# Mutating a nanobody against the flagellar secretion chaperone FliS

The site on FliS, a flagellar secretion chaperone from a Deltaproteobacteria bacterium, posed a problem of mixed chemistry. Its helices presented leucine, isoleucine and aromatic side chains beside arginine, aspartate and glutamine, so a binder had to cover a nonpolar surface while accommodating charges of both signs. All structures and binding effects described here were predicted by computation, and none was measured experimentally.

Target sequence: MIGAQSTAARYQQAQVGTADRGRLLLLMFDGGLKFLAQARANLAANDIGRFGYDLGRAQAIIAELLHTLDHAAGGQIAADLERLYQFMLQHLVEANRQKSVRHLDQVSRLLDIVASAFRDILRHGVPVVDAA

Starting nanobody (VHH) sequence: EVQLLESGGGLVQPGGSLRLSCAASGFDFEYYAMSWVRQAPGKGPEWVSGIFGLIGSTYYAASVKGRFTISRDNSKNTLYLQMNSLRAEDTAVYYCARPSFITPEDLSGPRGQGTLVTVSS

Modelled complex:
């Protein structure tokens, strides 16, 4: 159960650790989103080789995000992020098997939502509760 | 903007059932975790239940597990809470909420106006 303590602090504990790691985290999110967009474009162009390369790069980044979670410090937030990253990785395997733009777009949207939450945390210190 | 509108509350006897609904708009509903939060008179908010978006996994507070069922219909942008075996302690205003960081157990984030559930003999 998540109580009245700062949600931003809990997410920072789960994924960022210290403030000086925040820039690296944001670069990882940006890189993952870039490779997913490139994979999508190459799939649309029927360039299966480059699609596979870009997809693999995106998968490596999401796997690293998963691997860097701090479960001891992040508790349930870290566990929830783990489920999200695992889902994304499984979904990308399916995107490759089916050559599915839909699966790619779903992962891109989920990753963008997570990235946006961390951008807000690291830029403003407390997430803005709004309709984004 | 995020809009959440709860409905389905009312007066019910102990042991009875109600089904709450929440109409969501202004965001990509299927990608976000959703939750139910309740607030009894004179008390602070209490997280009741949550559900992931695409993943669909569900979570419950110990006080309601086995009696309440959270569900969603992503095609209709609607969240549900089926409440069975209601007790007087369940009397509260029930709020539909969208957790800030797409995790289902987060109390932060926008919520609706609420719908009153009164359980009394």
């Amino acid at each position: 159960m998540i109580g009245a303590q700062s949600t931003a602090a809990r997410y920072q504990q789960a994924q960022v650790g210290t403030a000086d790691r925040g820039r690296l985290l944001l670069l990882m999110f940006d890189g993952g989103l870039k490779f997913l967009a490139q994979a999508r474009a190459n799939l649309a162009a029927n360039d299966i080789g480059r699609f596979g390369y870009d997809l693999g790069r995106a998968q490596a980044i999401i796997a690293e995000l998963l691997h860097t979670l701090d479960h001891a410090a992040g508790g349930q937030i870290a566990a929830d992020l783990e489920r999200l990253y695992q889902f994304m990785l499984q979904h990308l395997v399916e995107a490759n098997r089916q050559k599915s733009v839909r699966h790619l777009d779903q992962v891109s949207r989920l990753l963008d939502i997570v990235a946006s939450a961390f951008r807000d945390i690291l830029r403003h210190g407390v997430p803005v509760v709004d309709a984004a | 903007e995020v809009q959440l509108l709860e409905s389905g509350g009312g007066l019910v006897q102990p042991g009875g059932s109600l089904r709450l609904s929440c109409a969501a708009s202004g965001f990509d509903f299927e990608y976000y975790a959703m939750s139910w939060v309740r607030q009894a008179p004179g008390k602070g908010p209490e997280w009741v239940s949550g559900i992931f978006g695409l993943i669909g996994s569900t979570y419950y507070a110990a006080s309601v597990k086995g009696r309440f069922t959270i569900s969603r219909d992503n095609s209709k942008n609607t969240l549900y809470l089926q409440m069975n075996s209601l007790r007087a302690e369940d009397t509260a205003v029930y709020y539909c909420a969208r957790p800030s960081f797409i995790t289902p157990e987060d109390l932060s984030g926008p919520r609706g106006q609420g719908t009153l559930v009164t359980v009394s003999s």

Residues were numbered sequentially along each chain, without an antibody numbering scheme. In the starting model, the binder's CDR1 lay against target R109 and I113, CDR2 covered the area around target R83, L84 and F87, and CDR3 reached target Y11, Q76, D80 and A117. Each round mutated the current lead, meaning the best design up to that point.

## Round 1: F52R+S108L

F52R+S108L was predicted to be strongly deleterious. In CDR2, binder F52 had rested against target D80, R83 and L84, whereas S108 in CDR3 had only grazed target T7. The variant could not be placed reliably on FliS. An arginine beside target R83 may have been repelled, but the effects of the two mutations could not be separated.

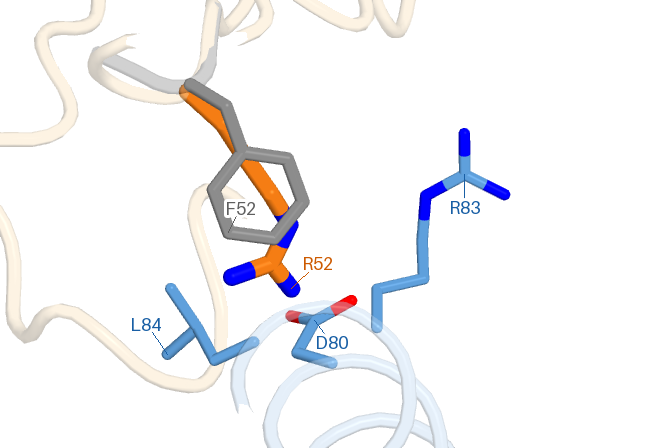
F52R overlaid on the earlier pose, with the old side chain in gray, the new one in orange, and target D80, R83 and L84 in blue. The close-ups each come from a single predicted structure, whose polar contacts are dashed; the discussion ignores those that don't recur across predictions.

## Round 2: F52W+L54V

Predicted affinity was lower with F52W+L54V. The binder shifted, and W52 touched only target D80, losing R83 and L84. Nearby in CDR2, V54 kept the leucine's contacts with target F87 and L110 but no longer reached Q106. A larger ring combined with a shorter aliphatic side chain probably fitted these helices less closely.

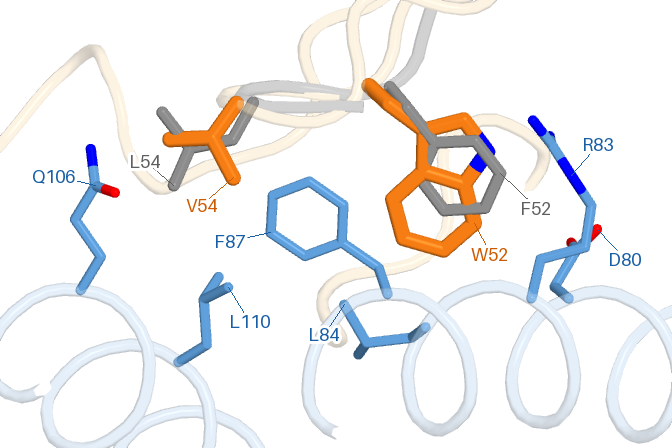
F52W+L54V with target D80, R83, L84, F87, Q106 and L110.

## Round 3: L54F+L107W

L54F+L107W was predicted to be neutral and was not kept. Binder F54 met the same target residues as the leucine had: F87, Q106 and L110. In CDR3, L107 had brushed target I2, and W107 found no lasting partner. Position 54 thus appeared to tolerate a larger nonpolar group, although the two mutations could have offset each other.

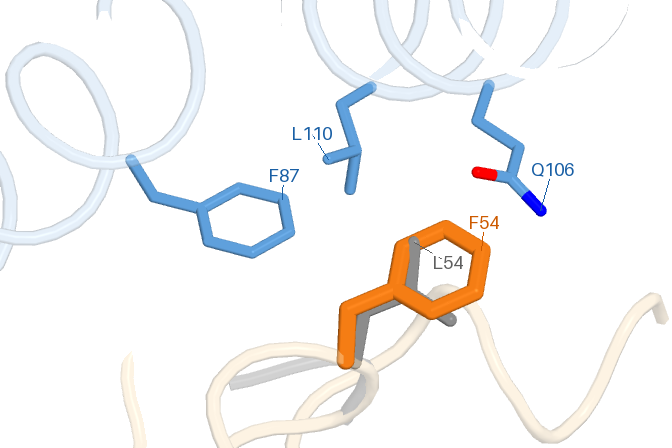
L54F with target F87, Q106 and L110.

## Round 4: F101L+E105M

The F101L+E105M variant was expected to be a weaker binder. In CDR3, L101 retained the backbone hydrogen bond to target Y11 and the packing against Y11, A117 and I121, but lost target T7. Binder M105 still touched target Q76, without the glutamate's hydrogen bond or its negative charge near target D80. Binder Y59 gained packing against target R83. The losses apparently outweighed any relief of charge repulsion, though neither mutation was tested alone.

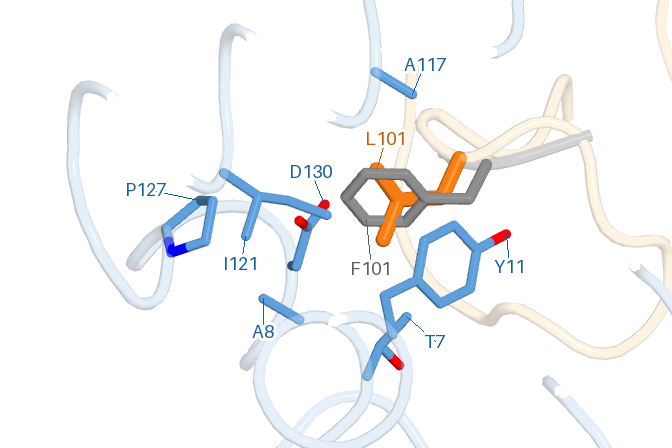
F101L with nearby target residues, including T7, Y11, A117 and I121.

## Round 5: L107G

L107G was predicted to be beneficial, and the variant became the current lead. The CDR3 leucine had made only glancing contact with target I2, and the glycine made no persistent contact, so these contacts did not explain the gain. Glycine may have let the loop adopt a more favorable backbone shape.

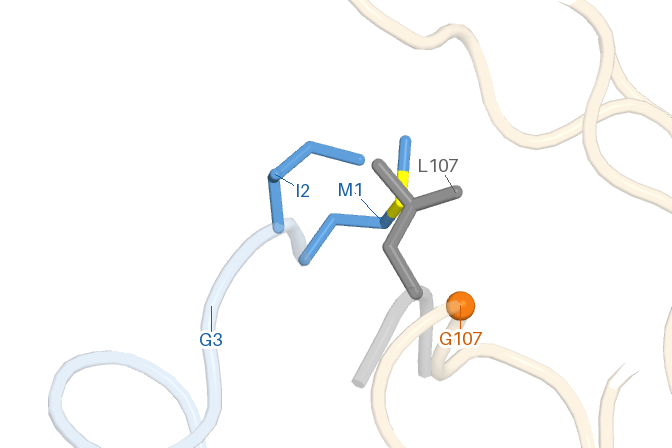
L107G with target M1, I2 and G3.

## Round 6: D28N

Predicted affinity was far lower after D28N. In CDR1, D28 had formed a salt bridge with target R109, and the variant yielded no dependable binding pose. Asparagine is close to aspartate in size and shape but lacks its charge, so this single mutation suggested that the charge pair was an important anchor.

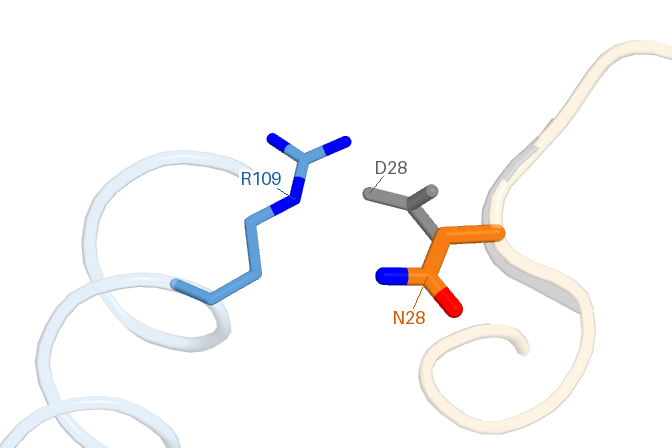
D28N overlaid on the earlier pose, with target R109.

## Round 7: I55S+E105G

I55S+E105G was expected to hurt binding severely. Binder I55 in CDR2 had covered target L84 and F87, while binder E105 had hydrogen-bonded to target Q76 and lain against Q76 and D80. The variant's position on FliS was uncertain. Both mutations removed side-chain bulk from the interface, and either could have accounted for the loss.

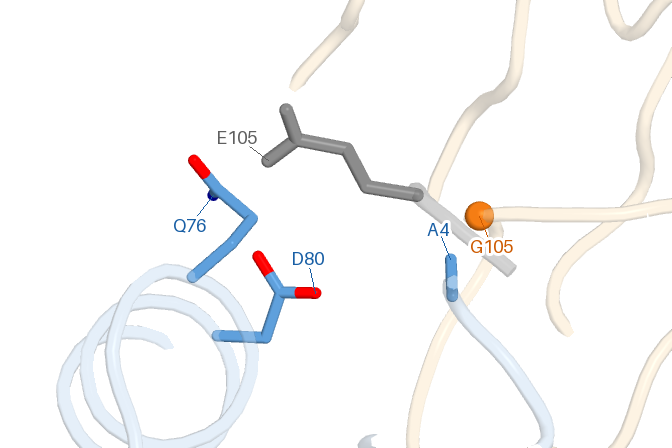
E105G with target A4, Q76 and D80.

## Round 8: I102M+E105K

The I102M+E105K variant was expected to be a much stronger binder, and both mutations joined L107G in the current lead. In CDR3, I102 had contacted target I113 and V114, whereas M102, in a shifted pose, spanned target L84, L110 and I113. Binder K105 preserved the hydrogen bond to target Q76 and added a salt bridge and a backbone hydrogen bond to target D80.

Elsewhere, binder S57 gained a hydrogen bond to target R83, and binder F101 exchanged target T7 and A8 for F118. Binder T103 picked up target L81 but lost a backbone hydrogen bond to target Y11. Turning repulsion into attraction at target D80 plausibly contributed, as did fitting a flexible methionine into the nonpolar patch, but their shares were unresolved.

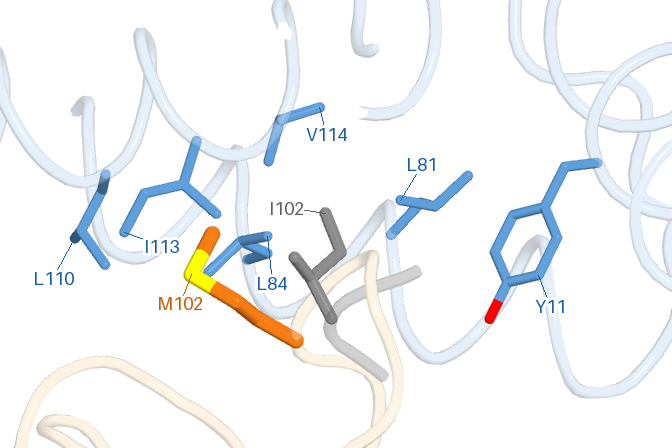
I102M with target Y11, L81, L84, L110, I113 and V114.

## Round 9: I55E

I55E was predicted to destabilize the complex greatly. Binder I55 had sat against target R83, L84 and F87. In the altered pose, E55 instead lay by target F35, R57 and I61, forming a salt bridge with that arginine. Binder D106 and S108 also lost their packing against target Y11 and T7, respectively. The original, largely nonpolar patch probably could not accommodate a carboxylate, and the new charge pair did not compensate.

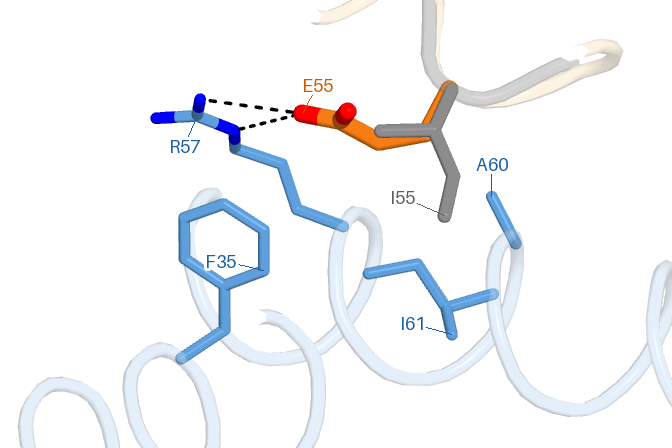
I55E with target F35, R57, A60 and I61, the earlier binder overlaid on the new pose.

## Round 10: F52I+Y59L

With F52I+Y59L, predicted affinity was much lower. In the current lead, binder F52 had lain across target D80 and R83, and binder Y59 had hydrogen-bonded to the same arginine. No convincing complex emerged for the variant. Leucine has no hydroxyl and isoleucine no flat ring, so the pair may have loosened the hold of CDR2 on target R83 in two ways.

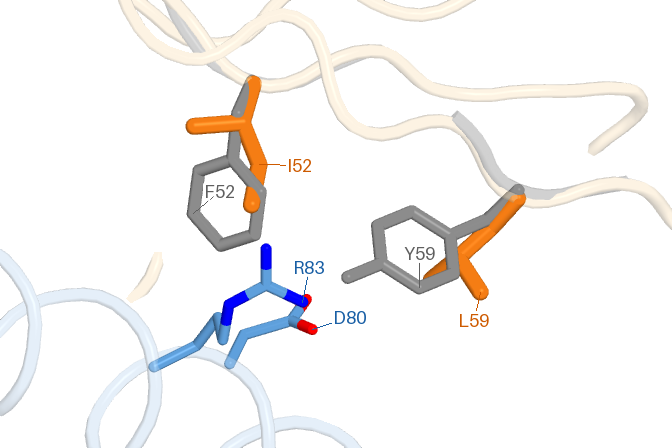
F52I+Y59L overlaid on the earlier pose, with target D80 and R83.

## Round 11: L54E

L54E was predicted to be highly deleterious. Binder L54 had nestled among target F87, Q106 and L110, and the glutamate variant had no well-defined placement. Burying a charge against phenylalanine and leucine carries a large desolvation cost. This could explain why the position seemed to accept phenylalanine in round 3 but not glutamate.

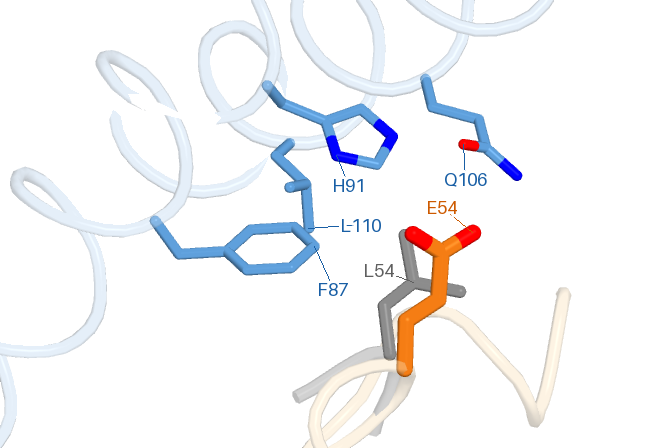
L54E overlaid on the earlier pose, with target F87, H91, Q106 and L110.

## Round 12: L54Q+M102W

A much weaker binder was expected from L54Q+M102W. Binder L54 had contacted target F87, Q106 and L110, and binder M102 had covered the adjoining target L84, L110 and I113. The new model was too uncertain to assign contacts. Glutamine may have been too polar for this surface, tryptophan too bulky, or both.

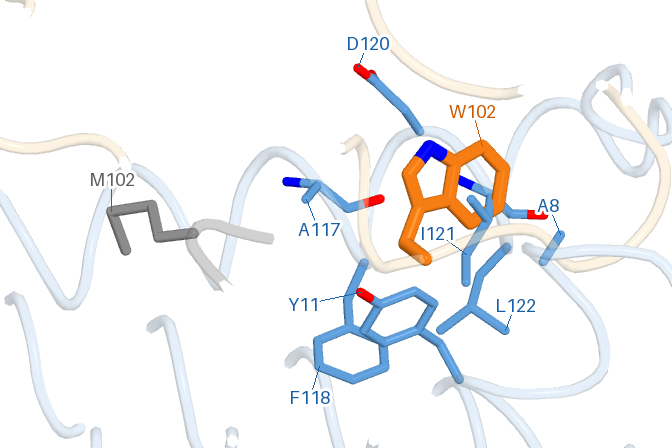
M102W overlaid on the earlier pose, with target residues including Y11, A117, F118 and I121.

## Round 13: F52W

On its own, F52W was predicted to destabilize the complex markedly. Binder W52 kept the phenylalanine's contacts with target D80 and R83 and added L84. The losses appeared in CDR3: T103 left target L81, P104 left target D80, and K105 lost its backbone hydrogen bond to that aspartate. The larger ring probably disturbed the seating of the neighboring loop, at a cost greater than any local gain.

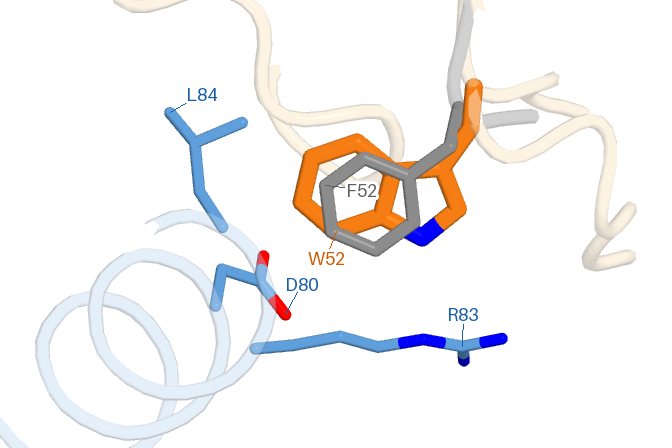
F52W with target D80, R83 and L84.

## Round 14: F52M+L54I

F52M+L54I gave a far lower predicted affinity. The pose moved, with binder M52 touching target L84 in place of D80 and R83, and binder I54 retaining target F87 and L110 but not Q106. In CDR3, F101 lost target F118, M102 lost target L110, and T103 traded its hydrogen bond to target Y11 for simple packing. Both replacements were nonpolar, which suggested that side-chain shape also mattered in CDR2.

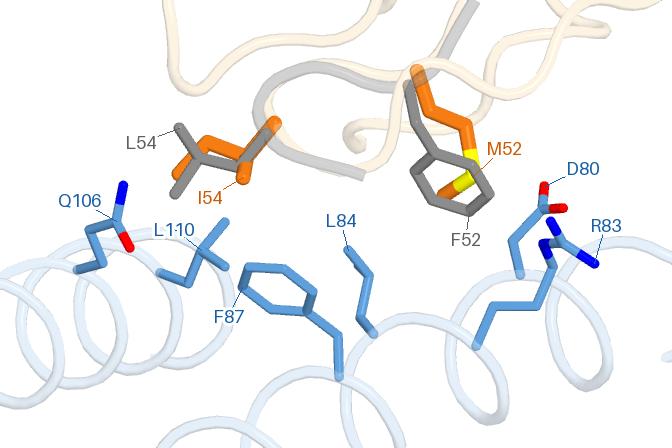
F52M+L54I with target D80, R83, L84, F87, Q106 and L110.

## Round 15: K105G

K105G was expected to hurt binding greatly. Binder K105 had engaged target Q76 and D80 through packing, hydrogen bonds and a salt bridge to the aspartate. Without its side chain, no trustworthy pose was obtained. This supported a major role for the lysine in the current lead, although added loop flexibility from glycine may also have contributed.

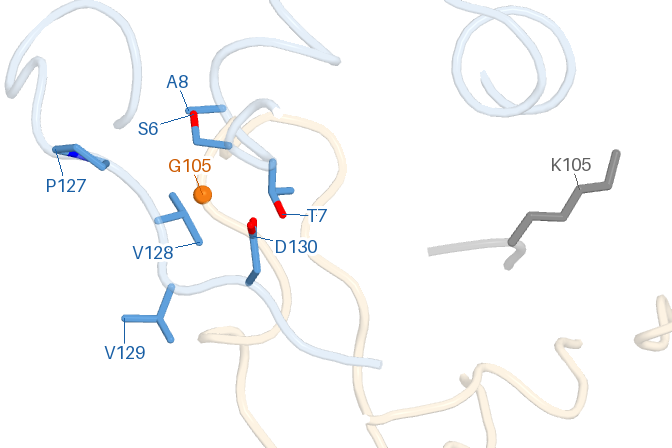
K105G overlaid on the earlier pose, with target S6 to A8 and P127 to D130.

## Round 16: T103S

T103S was predicted to be deleterious. In CDR3, T103 had hydrogen-bonded to target Y11 and pressed against target D80 and L81. Serine made a backbone hydrogen bond to target Y11 and both touched and hydrogen-bonded to D80, but it no longer reached L81. Binder K105 also lost its backbone hydrogen bond to target D80. The threonine methyl group therefore seemed to supply packing that an extra polar contact could not replace.

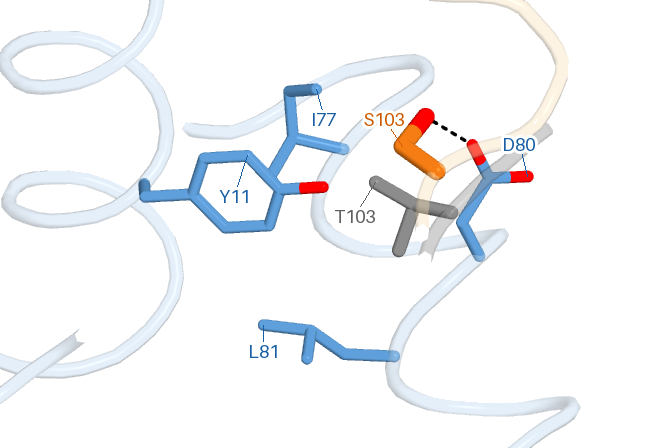
T103S with target Y11, I77, D80 and L81.

## Round 17: S57E+T103Y

The S57E+T103Y variant was expected to be a far weaker binder. Binder S57 had hydrogen-bonded to target R83, and binder T103 had fitted among target Y11, D80 and L81. No reliable arrangement of the two proteins was found. A glutamate might in principle have paired with target R83, while tyrosine was possibly too large for the threonine's space, but neither effect was isolated.

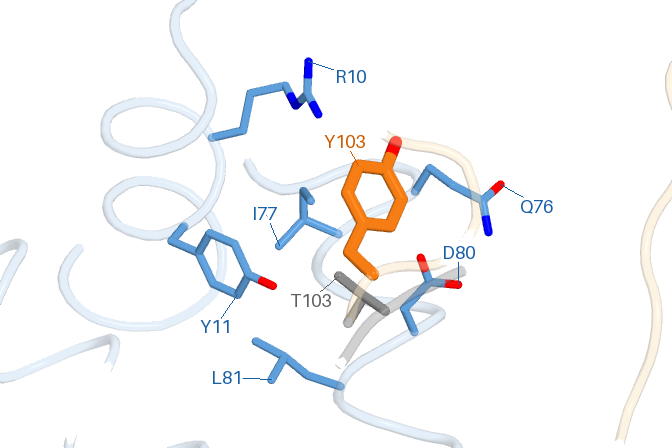
T103Y with target residues including Y11, Q76, D80 and L81.

## The final design: I102M+E105K+L107G

The best design overall came from round 8 and carried three mutations, all in CDR3. Its predicted affinity was far higher than that of the starting nanobody, and its interface was modelled with confidence.

Final sequence: EVQLLESGGGLVQPGGSLRLSCAASGFDFEYYAMSWVRQAPGKGPEWVSGIFGLIGSTYYAASVKGRFTISRDNSKNTLYLQMNSLRAEDTAVYYCARPSFMTPKDGSGPRGQGTLVTVSS

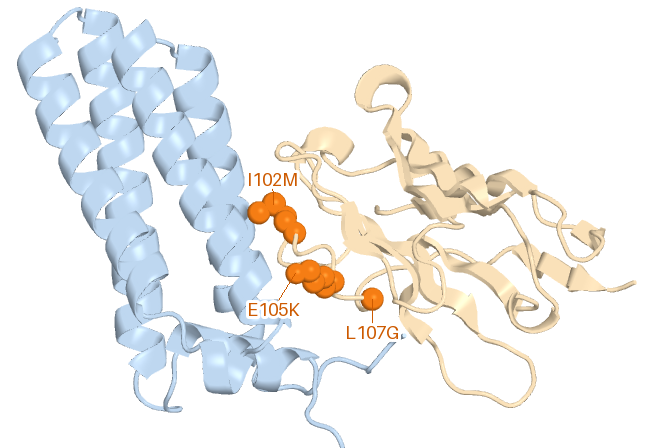
The whole final complex, with the target in pale blue, the binder in pale orange, and I102M+E105K+L107G as orange spheres.

## What the predictions favored against FliS

The predictions favored a nonpolar core of closely fitted side chains. Binder L54, I55 and M102 covered the patch formed by target L84, F87, L110 and I113, while binder F101 lay against target Y11, A117, F118 and I121. Phenylalanine was preferred at binder position 52, where every variant fared worse, although only tryptophan was tested alone. At binder position 103, threonine offered both a hydrogen bond and compact packing.

Around this core, the predictions favored complementary charges: aspartate at binder position 28 for target R109, and lysine at binder position 105 for target D80. Binder S57 and Y59 supplied hydrogen bonds to target R83, though their individual value was not established. Glycine was preferred to leucine at binder position 107, despite making no lasting contact.

The changes to avoid were acidic residues at binder positions 54 and 55, removal of either salt bridge, a larger ring at position 52, and trimming of T103 to serine. Paired mutations also argued, less firmly, against neutral polar residues at binder positions 54 and 55 and large aromatics at 102 and 103.